# Reading a minibinder's interface with a zinc ribbon protein

The starting design is a helical, 94-residue minibinder set against a putative zinc ribbon domain-containing protein from Bacillota.

Target sequence: MPHKNCQSCGMPLVSREGHQGGTEVDGTRSTSYCKICYQNGKFTAPDMTLEQMREIVKQKLGEFGIPKFLRGLFTRNLHKLDRWTK

Starting design: KKFKNLSFKEKRKIAKKRIKKLSDDPFVEALVEIFIDAVEDVLENEDDDEDEELIEKMRDYPKDEKFLEKIKKAPNPKLMRILAIILELYLLFQ

The binder's helix 2 runs from the target's Pro12 loop across target Phe64, Phe74 and Leu73. Its helix 3 lies against target Phe69 and Leu70, and its helix 5 covers target Ile66. At the edges, acidic binder residues pair with target Lys4, Arg16 and Arg76.

All structures and binding effects here are inferred by computation, not observed. Each candidate adds mutations to the reference, the best design so far, and is compared with it. Mutated residues always belong to the binder.

## Around target Pro67 and Phe69

The first candidate is Lys57Arg + Met80Leu. Lys57 rests on target Phe69, and Met80 on target Gly65, Ile66 and Pro67. The predicted binding call is an improvement, so both mutations enter the reference. Arg57 keeps its partner, while Leu80 covers only target Gly65 and Ile66. Leucine's lower flexibility may help, but the contacts do not explain the gain.

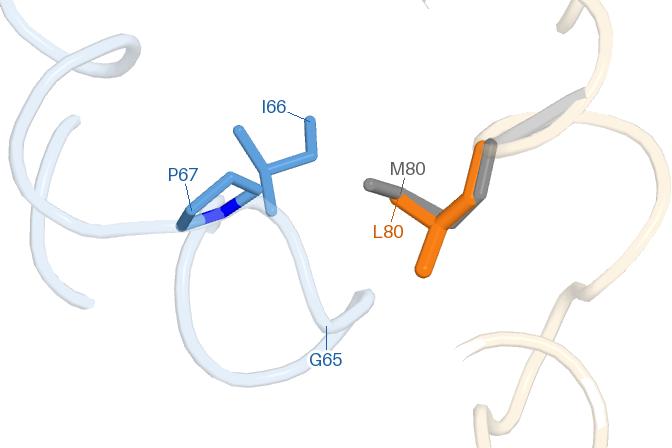
Met80Leu beside target Gly65, Ile66 and Pro67, with the old side chain gray, the new one orange and target residues blue. Each close-up shows one of several predicted models, with close polar atoms joined by dashes; some don't hold up in repeat predictions, and the text doesn't count them.

Arg57Gln + Tyr61Ser + Pro75Glu + Leu83Met changes residues touching target Phe69, Pro67, Phe64, Ile66 and Phe74. What it does to predicted binding is weaken it greatly. Ser61 no longer reaches target Pro67, Glu75 has no steady partner, and Met83 shifts to target Leu70. Thinner hydrophobic cover is the likely cost.

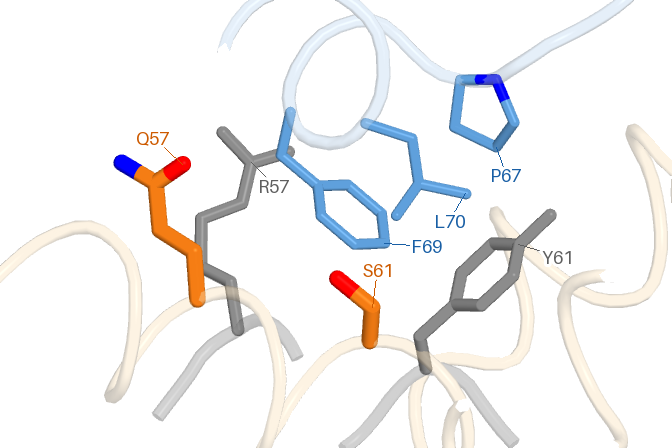
Tyr61Ser and Arg57Gln near target Pro67, Phe69 and Leu70.

## Along the binder's helix 2

Glu33Pro + Asp41Ser replaces the salt-bridge partners of target Lys4 and Arg76. Predicted binding afterward is weaker. Both bridges go, as does the backbone hydrogen bond between binder Phe27 and target Val14. Proline lacks an amide hydrogen, so it may also distort the helix.

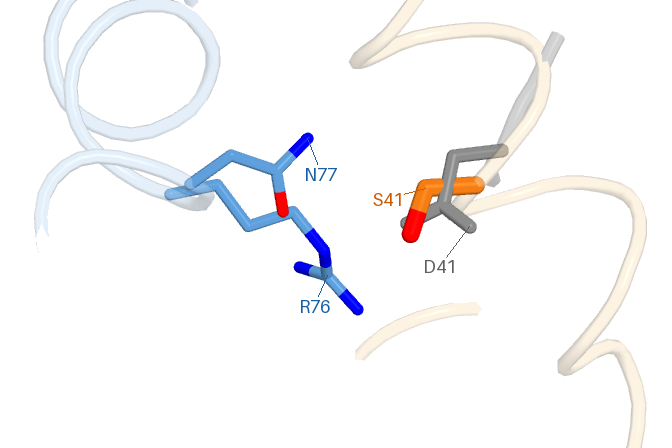
Asp41Ser near target Arg76 and Asn77.

In Ala30Asn + Leu79Arg, the old residues sit on target Pro12 and Ile66, respectively. The computed call is much weaker binding than the reference. Asn30 stays on target Pro12, but Arg79 moves to target Gly65, and binder Leu31 and Pro75 lose target Phe64. Polar side chains probably suit these nonpolar spots poorly.

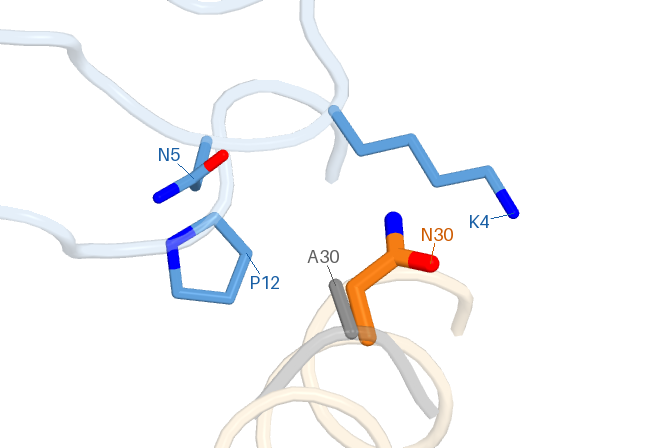
Ala30Asn near target Lys4, Asn5 and Pro12.

Phe27Gln + Ala30Met alters that same alanine and a ring touching target Met11, Pro12, Ser15 and Phe64. Its predicted effect is to weaken binding sharply. Gln27 retains only target Pro12, and the backbone bond to target Val14 disappears. Met30 reaches target Lys4 and Asn5, apparently a poor trade for a ring linking separate stretches of the target.

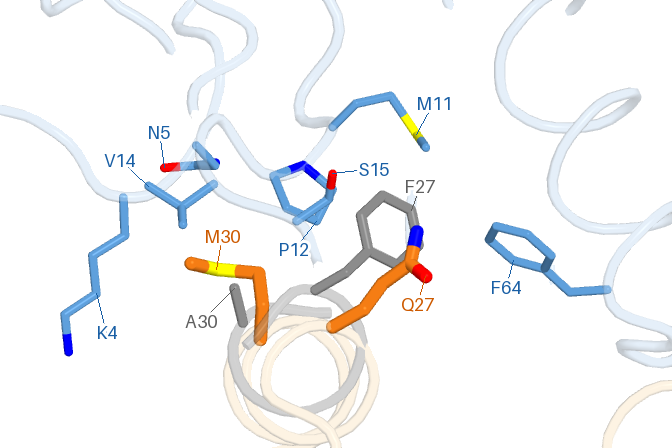
Phe27Gln and Ala30Met among target Lys4, Asn5, Pro12 and Phe64.

Next is Phe27Leu + Leu31Ile + Glu33Gly + Ile34Lys. Besides the ring and the bridge to target Lys4, it changes Leu31, on target Pro12, Phe64 and Phe74, and Ile34, on target Asn5 and Phe74. Modelled binding is far weaker. Leu27 keeps just target Pro12 and Phe64, Ile31 loses target Pro12, Lys34 loses target Phe74, and Gly33 has no steady contact. The losses are too widespread to blame on one mutation.

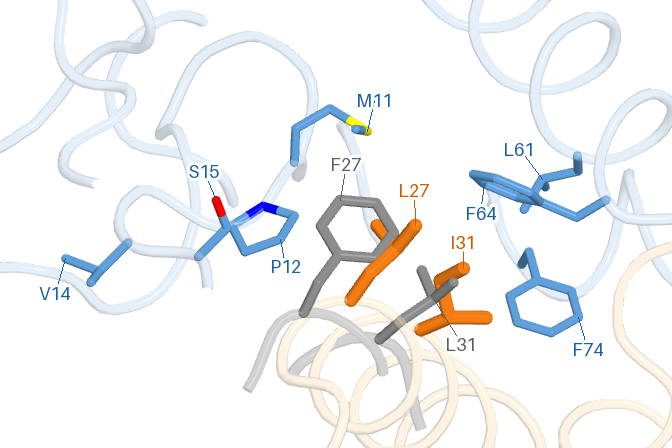
Phe27Leu and Leu31Ile near target Pro12, Phe64 and Phe74.

## Target Leu73, Phe64 and their surroundings

In Ala38Gly + Pro62Ile + Glu65Pro + Leu87Met, only Ala38 starts with a steady contact, to target Leu73. The predicted call is improved binding, and all four mutations are carried forward. Gly38 merely grazes the target, and Ile62 and Pro65 have no steady partners. However, Met87 reaches target Leu70, while binder Leu54 gains target Phe69 and binder Met58 gains target Leu73. Fuller packing on this target helix may explain the gain, though no mutation is isolated.

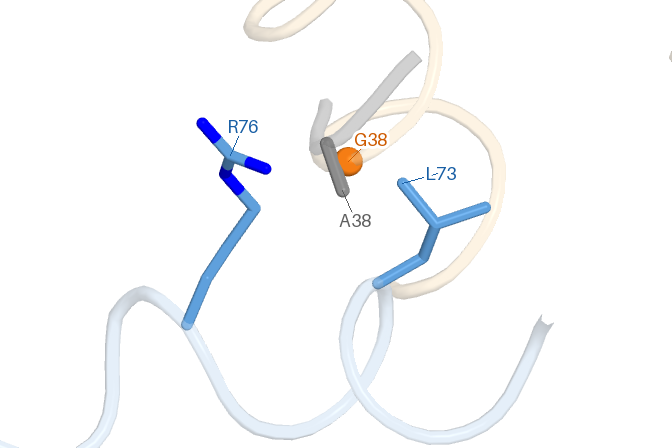
Ala38Gly beside target Leu73 and Arg76.

Val28Gln + Asn76Met changes a valine without steady target contact and an asparagine hydrogen-bonded to the backbone of target Phe64. Its predicted effect is to leave binding about as it is, so the reference stays. Gln28 also lacks a partner, and Met76 leans against target Phe64, perhaps compensating for the lost bond.

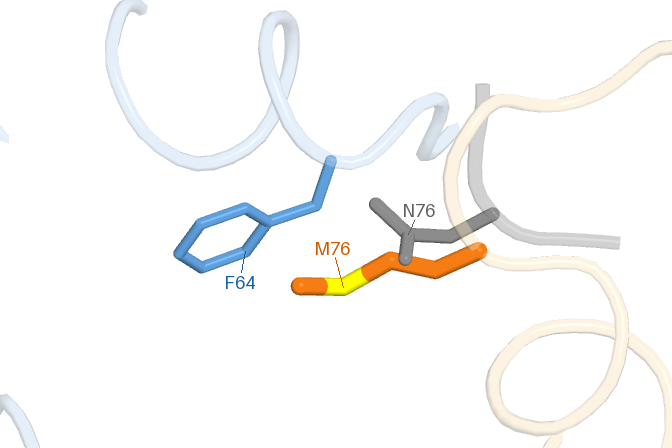
Asn76Met beside target Phe64.

Ile34His + Asn76Glu replaces that asparagine and the isoleucine lying on target Asn5 and Phe74. Binding is predicted to be weaker. His34 hydrogen-bonds to target Asn5 and Gly10, and Glu76 pairs with target Arg16. Yet binder Asp24 loses its own bridge to that arginine, and binder Phe27 loses its backbone bond. New polar contacts may simply displace better ones.

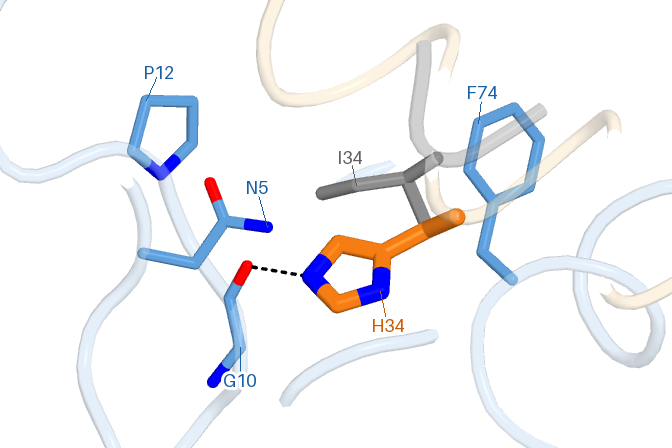
Ile34His among target Asn5, Gly10, Pro12 and Phe74.

## The hydrophobic center and its polar borders

Asp25Glu + Leu31Ile + Asp41Glu + Asp51Ala revisits the central leucine and changes three aspartates. Asp25 brushes target Ser15 and Arg16, Asp41 now hydrogen-bonds to target Asn77, and Asp51 pairs with target Arg76. The computed call is greatly weakened binding. Glu41 takes over the bridge that Ala51 cannot make, but Ile31 loses target Phe64. Isoleucine branches nearer the backbone than leucine and may fit less well.

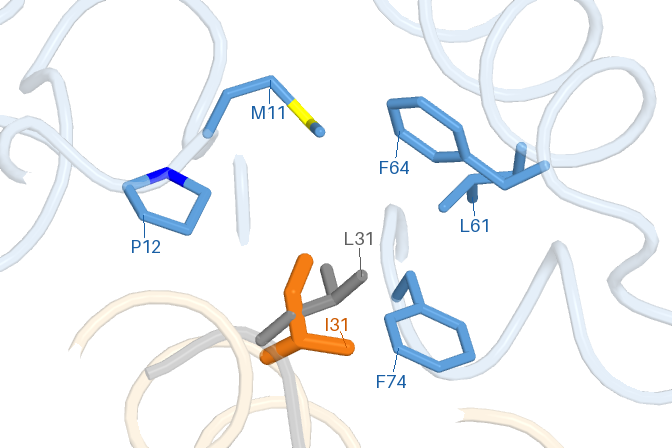
Leu31Ile near target Pro12, Phe64 and Phe74.

Asp24Trp + Phe35Arg + Val42Trp + Leu54Val replaces a partner of target Arg16 and three residues around target Leu73, of which Phe35 also touches target Leu70 and Phe74. What it does to predicted binding is weaken it severely. No reliable bound arrangement emerges, so new contacts cannot be read. Burying arginine's charge in a hydrophobic patch is one plausible cause.

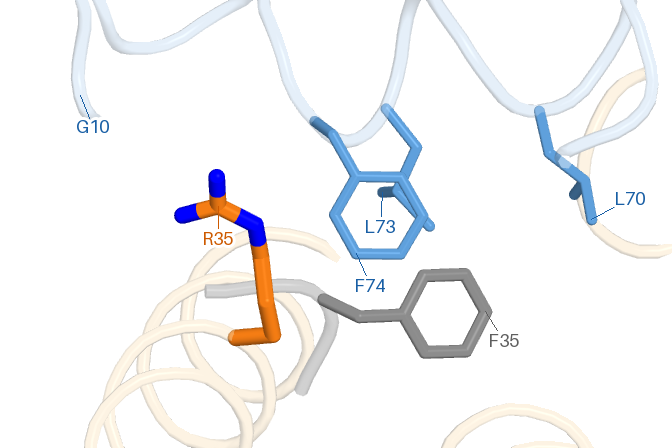
Phe35Arg with target Leu70, Leu73 and Phe74.

Val39Ile + Asn45Trp enlarges residues that only skim target Leu73 and Arg76, respectively. Predicted binding is about the same, and neither mutation is kept. Ile39 remains marginal and Trp45 finds no steady partner, so the extra bulk seems to add no useful packing.

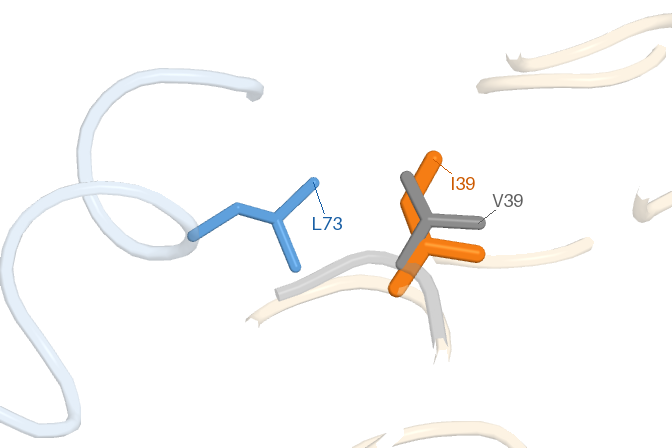
Val39Ile near target Leu73.

Phe35Leu + Met58Ala + Tyr61Ile + Asn76Thr shrinks three residues covering target Pro67, Phe69, Leu70, Leu73 and Phe74, and replaces the hydrogen-bond partner of target Phe64. The predicted call is far weaker binding, with no dependable placement on the target. The three smaller residues are still hydrophobic, which suggests that size and shape matter too.

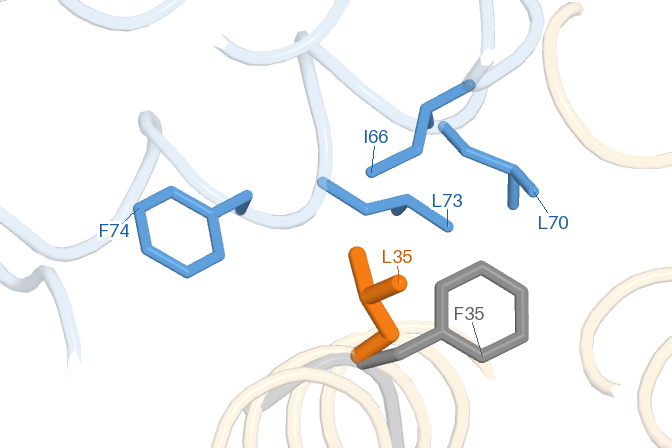
Phe35Leu with target Ile66, Leu70, Leu73 and Phe74.

## Around target Ile66

Ala30Gly + Leu79Asp changes residues resting on target Pro12 and Ile66. The modelled effect is to weaken binding greatly. Gly30 hardly reaches its partner, Asp79 shifts to target Phe64 and Gly65, and binder Pro75 loses both of those. As with arginine earlier, a charge at position 79 leaves target Ile66, although position 30 changes in both candidates.

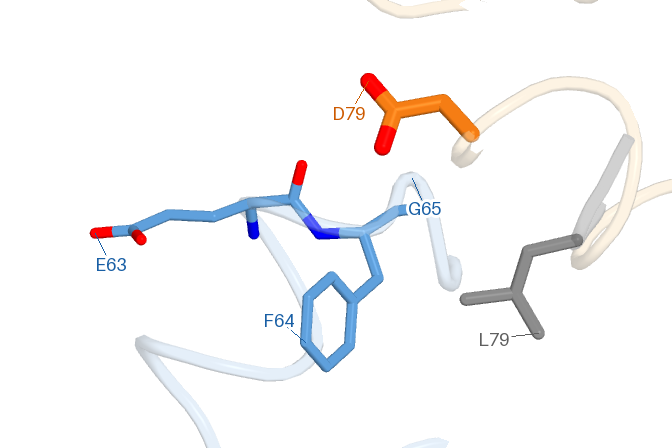
Leu79Asp near target Glu63, Phe64 and Gly65, with the old binder laid onto the new pose.

Asp25Glu + Phe35Arg + Leu83Asp + Met87Phe alters the aspartate skirting target Arg16 and three residues covering target Ile66, Leu70, Leu73 and Phe74. Predicted binding afterward is much weaker. Glu25 pairs with target Arg16 and Phe87 adds target Leu73, but Arg35 and Asp83 keep only target Phe74. Stripping water from two charges at this nonpolar surface probably outweighs the additions.

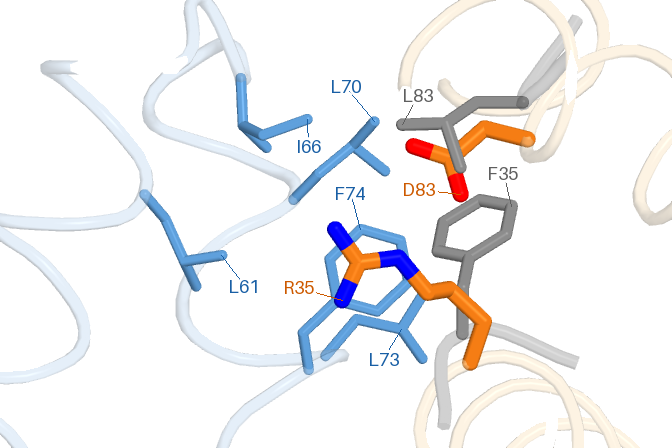
Phe35Arg and Leu83Asp among target Ile66, Leu70, Leu73 and Phe74.

## Target Val14 to Arg16 and the nearby surface

Pro26His + Ile34Ala replaces a proline lying along target Val14, Ser15 and Arg16, and the isoleucine on target Asn5 and Phe74. The computed call is weakened binding. Both new residues make only glancing contact, and binder Asp24's salt bridge and binder Phe27's backbone bond vanish. Proline may help set the start of helix 2 against this loop.

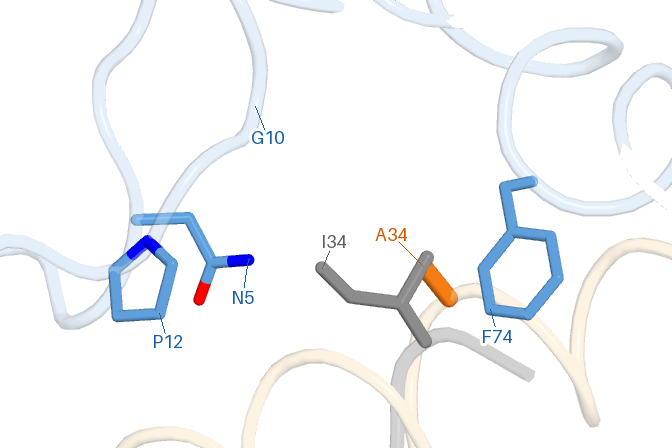
Ile34Ala near target Asn5, Gly10, Pro12 and Phe74.

Pro26Ile + Val42Trp + Tyr61Phe + Pro75Tyr changes that proline along with the partners of target Leu73 and Arg76, Pro67 and Phe69, and Phe64 and Gly65, respectively. Its predicted effect is to weaken binding. Trp42 and Phe61 preserve their contacts, but Ile26 keeps only target Val14 and Tyr75 only target Phe64. Binder Phe27's backbone bond goes again, consistent with a shaping role for Pro26, and binder Asp51's bridge also breaks.

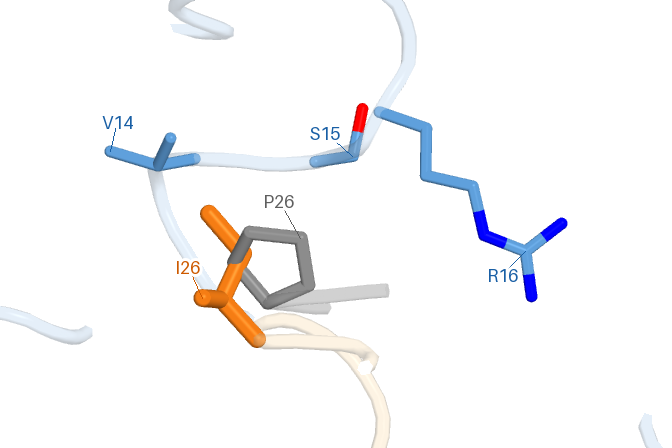
Pro26Ile beside target Val14, Ser15 and Arg16.

Asn76His + Gln94Asp swaps the asparagine bonded to target Phe64 and a terminal residue with no steady contact. Modelled binding is essentially the same, so the reference stands. Asp94 has no steady partner either, and His76 rests on target Phe64 as methionine did, suggesting that packing can substitute for this hydrogen bond.

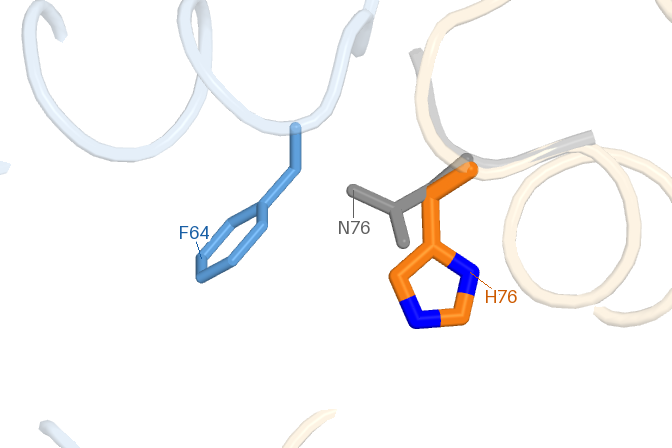
Asn76His beside target Phe64.

Asp24Pro + Leu31Val replaces the aspartate holding target Arg16 by salt bridge and backbone hydrogen bond, and the leucine spanning target Pro12, Phe64 and Phe74. The predicted call is much weaker binding. Pro24 has no steady contact, Val31 reaches only target Phe74, and binder Phe27's backbone bond is lost. A polar anchor and central packing go together, so either could be responsible.

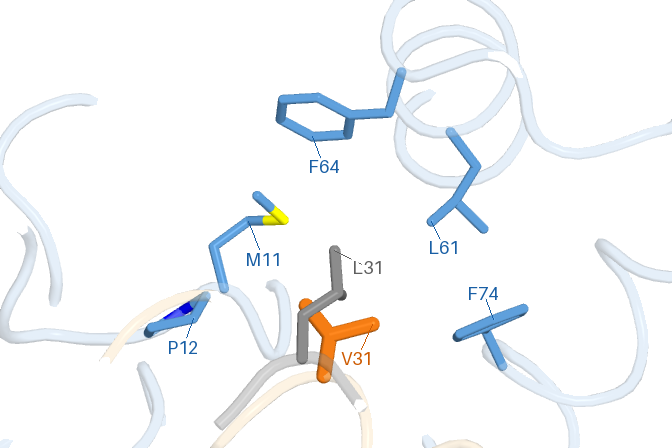
Leu31Val near target Pro12, Phe64 and Phe74.

## What the target wants from a binder

The best design overall carries Ala38Gly + Lys57Arg + Pro62Ile + Glu65Pro + Met80Leu + Leu87Met. It is predicted to bind better than the starting design, with a confidently modelled interface.

Final design: KKFKNLSFKEKRKIAKKRIKKLSDDPFVEALVEIFIDGVEDVLENEDDDEDEELIERMRDYIKDPKFLEKIKKAPNPKLLRILAIIMELYLLFQ

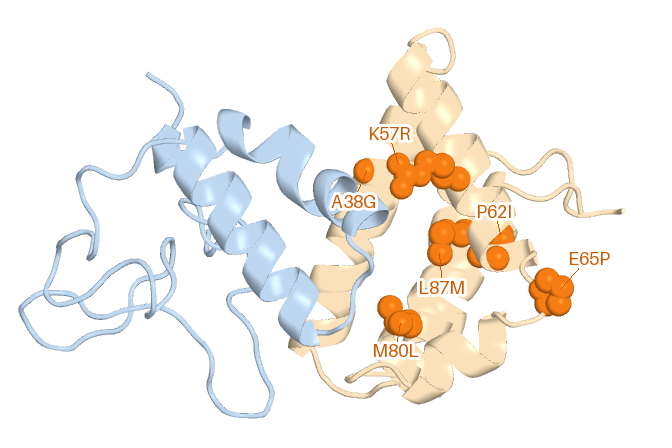
The final complex, with the target pale blue, the binder pale orange and side chains that differ from the start as orange spheres.

Because mutations come in groups, advice on single positions is inference. The predictions favor a continuous, well-fitted hydrophobic face. On the binder, that means aromatic rings at 27, 35 and 61, leucine at 31 between target Pro12, Phe64 and Phe74, and isoleucine at 34 beside a small Ala30. Binder Leu79, Leu80 and Leu83 cover target Ile66, while binder Leu54, Met58 and Met87 cover target Phe69, Leu70 and Leu73.

At the borders, the predictions favor binder Asp24 facing target Arg16, Asp51 facing target Arg76, and Asp41 facing target Asn77. They also favor keeping binder Pro26, Pro75 and the backbone bond from binder Phe27 to target Val14. Binder position 76 tolerates methionine or histidine, and extra bulk at 39 and 45 brings no predicted gain.

They argue against charges at binder positions 35, 79 and 83, isoleucine or valine at 31, shrinking the large packing residues, and adding polar contacts at the expense of existing ones.